Methionine is the signature residue of this site. Our target is calmodulin, the calcium sensor whose lobes grip their partners with flexible, methionine-rich surfaces. Facing it is a 75-residue minibinder built from two helices.

Here is the target: MADQLTEEQIAEFKEAFSLFDKDGDGTITTKELGTVMRSLGQNPTEAELQDMINEVDADGNGTIDFPEFLTMMARKMKDTDSEEEIREAFRVFDKDGNGFISAAELRHVMTNLGEKLTDEEVDEMIREADIDGDGQVNYEEFVTMMTSK

And here is the starting binder: SPILRRKKAVRMWKFLTAAIFAKAAVDLLRENKDEMSDDVTFQIFFYIYLAAHWAIQSQKMQAKIEEQEAIEAAQ

Here is the predicted structure of the unmutated complex.
Amino acid sequence: MADQLTEEQIAEFKEAFSLFDKDGDGTITTKELGTVMRSLGQNPTEAELQDMINEVDADGNGTIDFPEFLTMMARKMKDTDSEEEIREAFRVFDKDGNGFISAAELRHVMTNLGEKLTDEEVDEMIREADIDGDGQVNYEEFVTMMTSK
Amino acid sequence: SPILRRKKAVRMWKFLTAAIFAKAAVDLLRENKDEMSDDVTFQIFFYIYLAAHWAIQSQKMQAKIEEQEAIEAAQ
Repeated sequence: MADQLTEEQIAEFKEAFSLFDKDGDGTITTKELGTVMRSLGQNPTEAELQDMINEVDADGNGTIDFPEFLTMMARKMKDTDSEEEIREAFRVFDKDGNGFISAAELRHVMTNLGEKLTDEEVDEMIREADIDGDGQVNYEEFVTMMTSK
Repeated sequence: SPILRRKKAVRMWKFLTAAIFAKAAVDLLRENKDEMSDDVTFQIFFYIYLAAHWAIQSQKMQAKIEEQEAIEAAQ
């Protein structure tokens, strides 16, 4: 069966895990999970963080280790359309579903996320992604920004 | 510079994408707090993975921005 994760996928999951595991001890605690979530504008309660961890903590020690994290990712990747996640992000930006992200839609998303950018910063994000100069960002332009390096 | 403007925009698009997935994880948890199943839990952690992935990509772009700023300051 081709159910196993590739070495490249494992490396990507390990890199993501390391964002939470700042001490490098191989585990994620509620504190570490909460710190990352708050840096991204979310404020889950301690009870919510514990609920997340308790559901996957097979040995009941109140933490998630890397093998547990990999097991979750391997299971979910078999259930998930490989292209759907970036499209889901695009759909949140494209509130009207018309295939384009406008400055107004970007500002709306930022308000929902609790992010504060100036109008000039929003306009610059749109301008830099907008290859064809129509003042909006389509899916291909969005993917180009997300895969730029 | 045009190079810096583009890199900064790329960083911000990646950061906002990370924030979207972080919000999706918390929203899904709150919508299902009385009905947590294995499938919901695994979806929550997949969103958390995606948030971390894009946050790291944003941090990598920030490092490239700092490199470019140093290059331009030396000119």

Every structure and outcome here is a model's prediction, untested by experiment. We compare each variant with the parent, the best design so far, and substitutions always refer to the binder.

We begin in the first helix with W13F and F21Y. Trp13 fills a deep pocket that includes calmodulin's Phe93, Ile101 and Phe142, hydrogen-bonding to the Met125 backbone, while Phe21 touches target Ala89. Predicted affinity is about the same. Phe13 loses the hydrogen bond and part of the pocket, and Tyr21 bonds to the backbone of target Glu85. These effects may cancel, or both may be small.

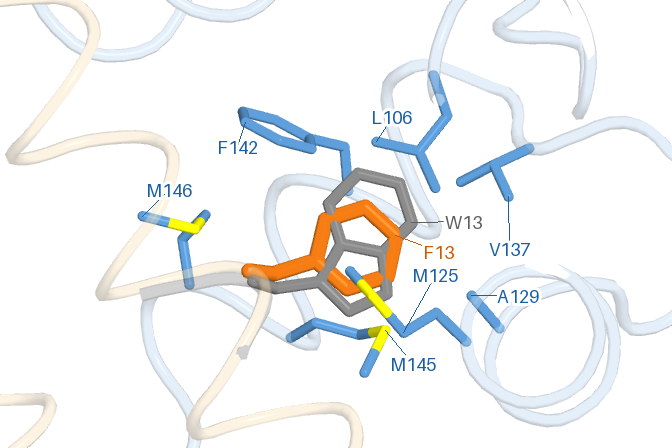
W13F near Leu106, Met125 and Phe142, with the old side chain gray, the new one orange and target residues blue. The close-ups each come from a single predicted structure, whose polar contacts are dashed; the text counts only contacts that most of the models share.

L16V shortens a first-helix leucine lying against target Phe93, Met110, Glu115 and Met125. It is predicted to be harmless. Valine still reaches Phe93 and Met110, which apparently suffices.

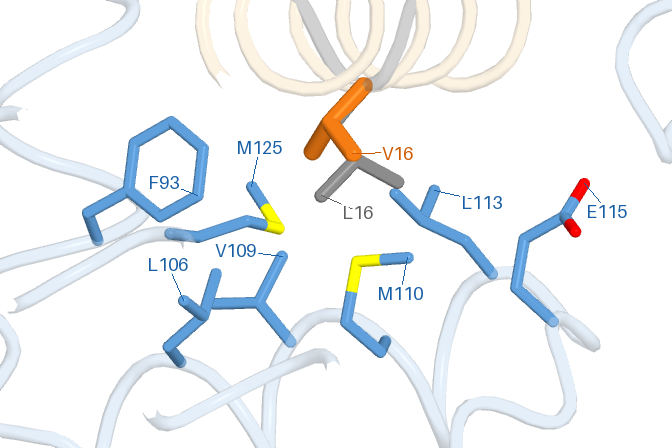
L16V among target Phe93, Met110, Glu115 and Met125.

Nearby, K14A removes a lysine that leans on target Met146 and hydrogen-bonds to the Ser148 backbone. Predicted binding holds steady. Alanine only grazes Met146, so the lysine's contacts look dispensable.

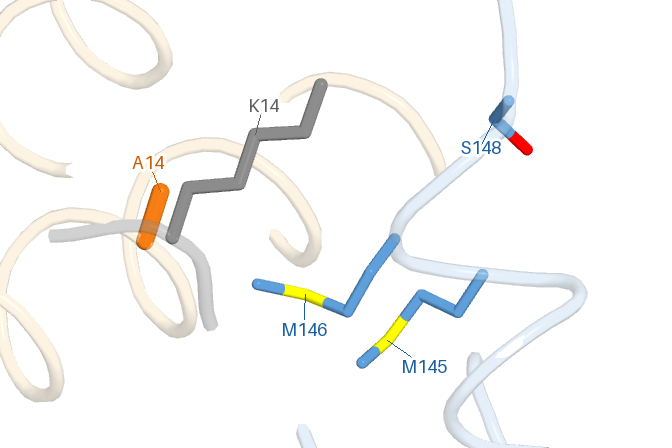
K14A beside target Met146 and Ser148.

In the second helix, take I44V with Y47K. Ile44 skims target Met52, and Tyr47 hydrogen-bonds to target Glu88. The pair is predicted to be neutral. Val44 has no lasting contact, while Lys47 forms a salt bridge with Glu88, plausibly trading one polar interaction for another.

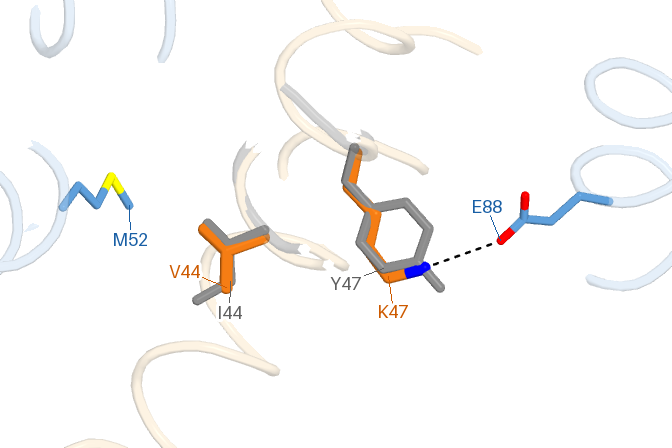
Y47K and I44V with target Glu88 and Met52.

F46Y adds a hydroxyl to a second-helix ring resting among target Met73, Lys76, Met77, Thr80 and Glu85. Modelled affinity hardly moves. Tyrosine keeps the methionine contacts, perhaps the useful part of this patch.

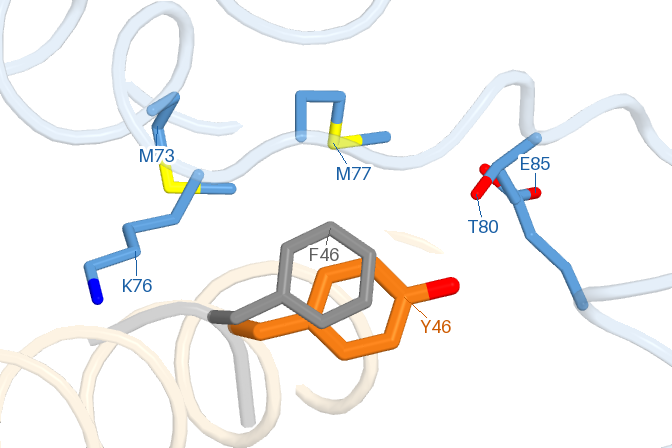
F46Y near target Met73, Lys76 and Met77.

Now R6Y, early in the first helix, where arginine hydrogen-bonds to target Ser148 and the Glu128 backbone. The variant is predicted to bind about as tightly as the parent. Tyrosine settles against target Met145, which may repay the lost bonds. Our parent is still the starting design.

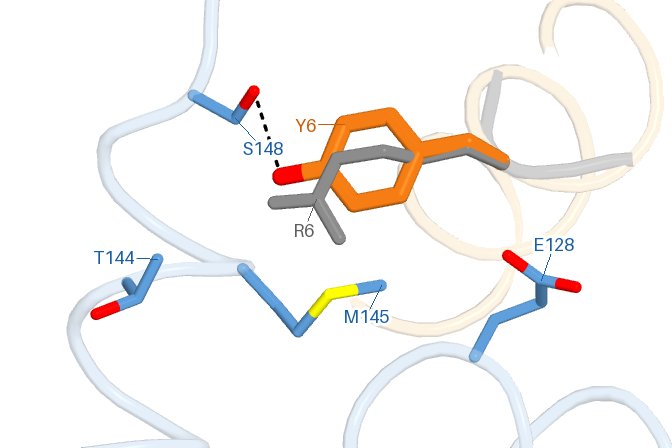
R6Y with target Glu128, Met145 and Ser148.

Toward the other end of that helix, L29Y replaces a leucine touching target Glu48 and Met52. This variant is predicted to bind more tightly. Tyrosine keeps both neighbours and extends to target Asp51, forming a hydrogen bond. A ring tipped with a hydroxyl probably suits this partly greasy, partly acidic surface. We carry Tyr29 forward.

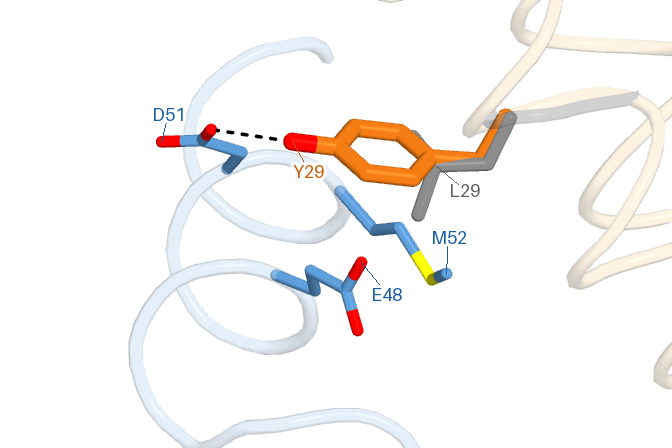
L29Y beside target Glu48, Asp51 and Met52.

Next come I20H and Q43Y, one in each helix. Ile20 nestles among target Val92, Phe93, Val109 and Leu113, and Gln43 hydrogen-bonds to target Lys76. Together they are predicted to be harmless. His20 retains Val92 and Leu113, and Tyr43 finds no stable partner. Packing shifts elsewhere along the first helix, possibly compensating.

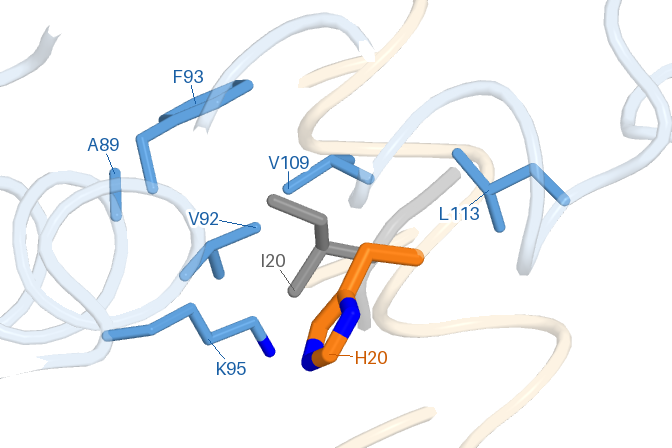
I20H among target Val92, Phe93, Val109 and Leu113.

Consider K14M with A22L. Lys14, remember, meets target Met146 and Ser148, while Ala22, also in the first helix, sits against target Met37 and Leu40. Predicted affinity is much lower. Met14 keeps Met146 but loses the hydrogen bond, and Leu22 adds contact with target Gln42. Since removing Lys14 was tolerated earlier, crowding at position 22 is the likelier cause, though the pairing leaves that unsettled.

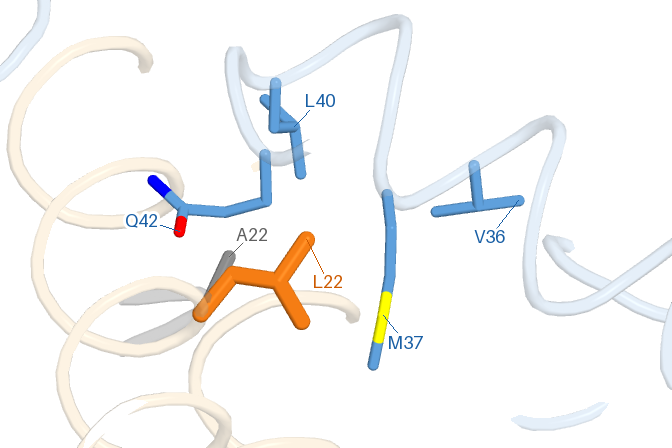
A22L against target Met37, Leu40 and Gln42.

Back in the second helix, we have F45W and A55L. Phe45 occupies a pocket formed by target Met52, Val56, Ile64 and Met72, and Ala55 just brushes target Leu19 and Leu40. The pair is predicted to be helpful. Trp45 additionally reaches target Leu33, Ile53 and Phe69 and hydrogen-bonds to the Met52 backbone, while Leu55 rests on Leu40. A better-filled pocket is an attractive explanation, but we cannot divide the credit. Both substitutions join the parent.

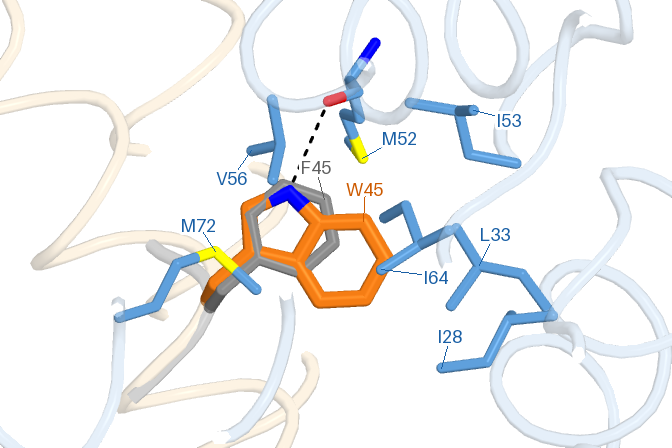
F45W among target Leu33, Met52, Ile53 and Ile64.

W45S and F46D alter that tryptophan and its neighbour, which now touches target Met77. This variant is predicted to bind far more weakly. Ser45 retains only target Met72, and Asp46 scarcely reaches target Met73. Emptying the pocket and putting a charge beside methionines could each contribute.

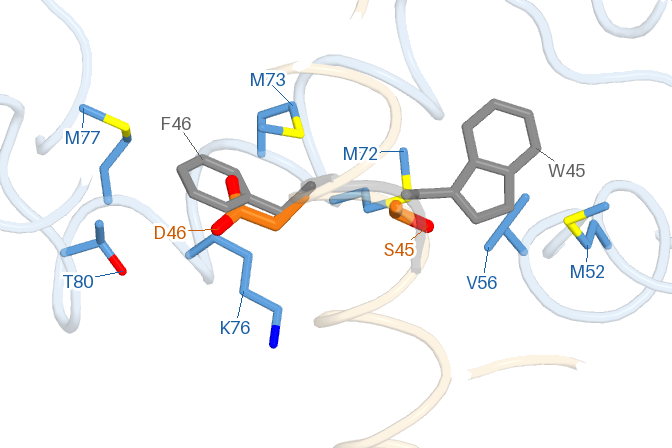
W45S and F46D near target Met52, Met72, Met73 and Met77.

With R6E we return to the arginine, which in this parent hydrogen-bonds to target Ser148. Predicted affinity falls sharply. Glutamate loses that bond and sits at the fringe of target Glu128. Because tyrosine was tolerated here, charge repulsion seems a better explanation than the missing arginine.

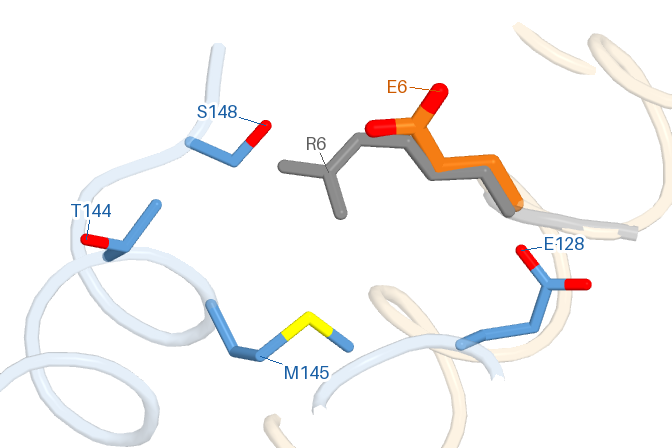
R6E near target Glu128 and Ser148.

What about R5D, next door, combined with I56T in the second helix? Arg5 touches target Glu124 and forms a salt bridge with Glu128; Ile56 lies against target Glu15 and Leu19. Predicted affinity is essentially unchanged. Thr56 keeps Glu15, while Asp5 gives up the bridge and sits close to both Glu124 and Glu128. The contacts don't explain why like charges are tolerated here.

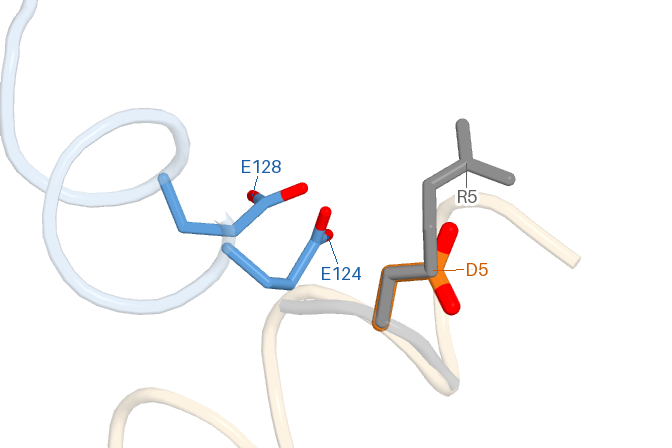
R5D beside target Glu124 and Glu128.

A18W and D39W put a tryptophan in each helix. Ala18 contacts target Leu40, and Asp39 lies at the edge of target Lys76. The combination is predicted to be very harmful. Trp39 stays peripheral, and Trp18 touches Leu40, but the binder's Phe15 and Leu55 both lose that residue. Bulk at position 18 may displace them, although neither substitution appears alone.

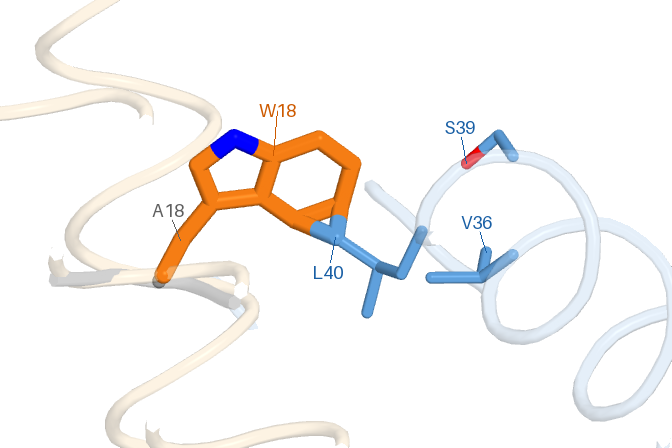
A18W with target Val36, Ser39 and Leu40.

R5Q removes the positive charge facing target Glu124 and Glu128. It is predicted to be harmless. Glutamine stays against Glu124 without a salt bridge, again suggesting that the bridge contributes little.

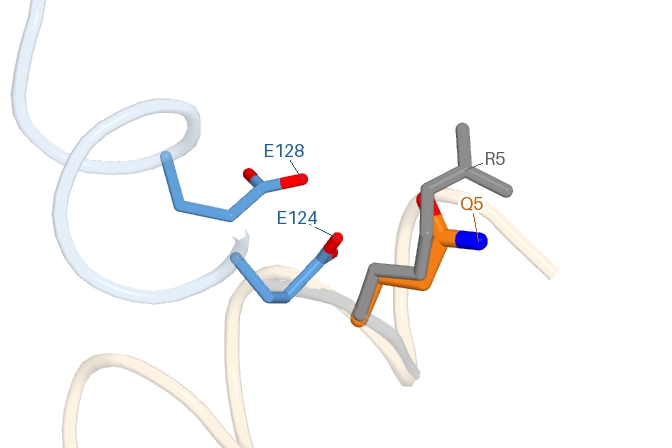
R5Q beside target Glu124 and Glu128.

Q59L changes a second-helix glutamine in glancing contact with target Leu19. Computed affinity stays level. Leucine makes no consistent contact, so its extra hydrophobicity probably goes unused.

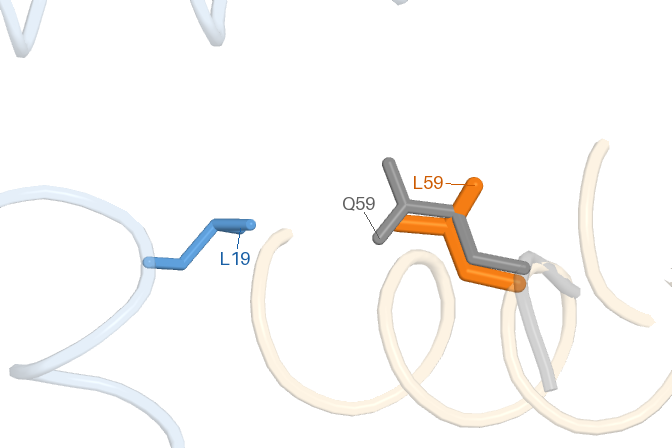
Q59L near target Leu19.

I20V trims the isoleucine among target Val92, Phe93, Val109 and Leu113. The variant is predicted to bind much like the parent. Valine keeps Val92 and Phe93, and, as with histidine, partial coverage seems enough.

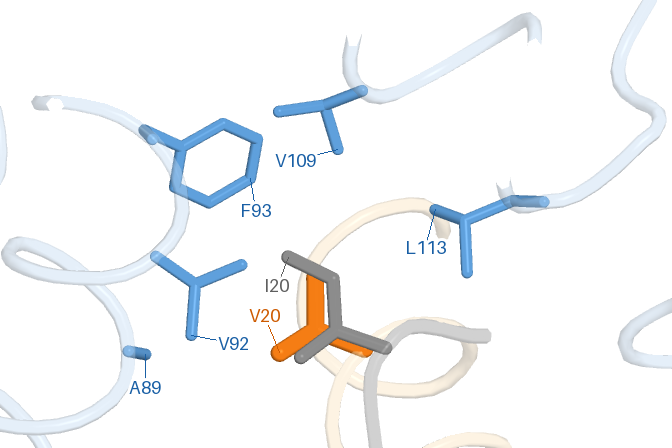
I20V among target Val92, Phe93, Val109 and Leu113.

So the best design of the series carries L29Y, F45W and A55L, and it is predicted to bind far more tightly than the start, with a confidently modelled interface.

Here is its sequence: SPILRRKKAVRMWKFLTAAIFAKAAVDLYRENKDEMSDDVTFQIWFYIYLAAHWLIQSQKMQAKIEEQEAIEAAQ

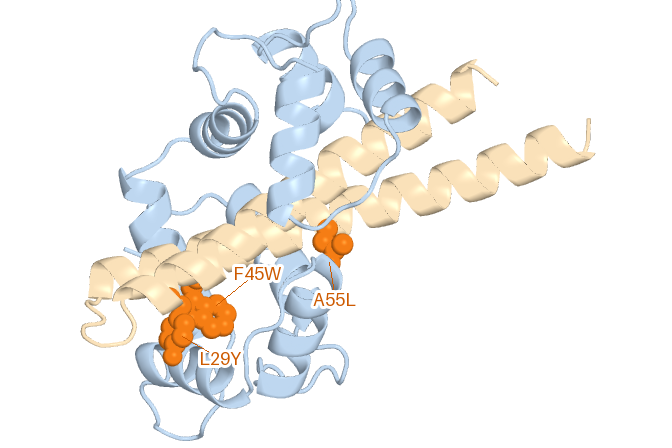
The final complex, with calmodulin pale blue, the binder pale orange and the side chains changed by L29Y, F45W and A55L as orange spheres.

What, then, does calmodulin want? The predictions favor a large aromatic side chain in each lobe. On the binder, Trp13 fills one pocket, though phenylalanine is tolerated there alongside F21Y. Trp45 fills the other, and is favored together with leucine at 55. At position 29, they favor a tyrosine that can both pack and hydrogen-bond to the acidic edge. Positions 16 and 20 accept a smaller hydrophobic residue, and 5, 47 and 59 look permissive.

They argue against negative charge at position 6. From paired substitutions, and so less certainly, they also argue against small polar or charged residues at 45 and 46, and for keeping alanine at 18 and 22, where the first helix runs close to calmodulin's Leu40.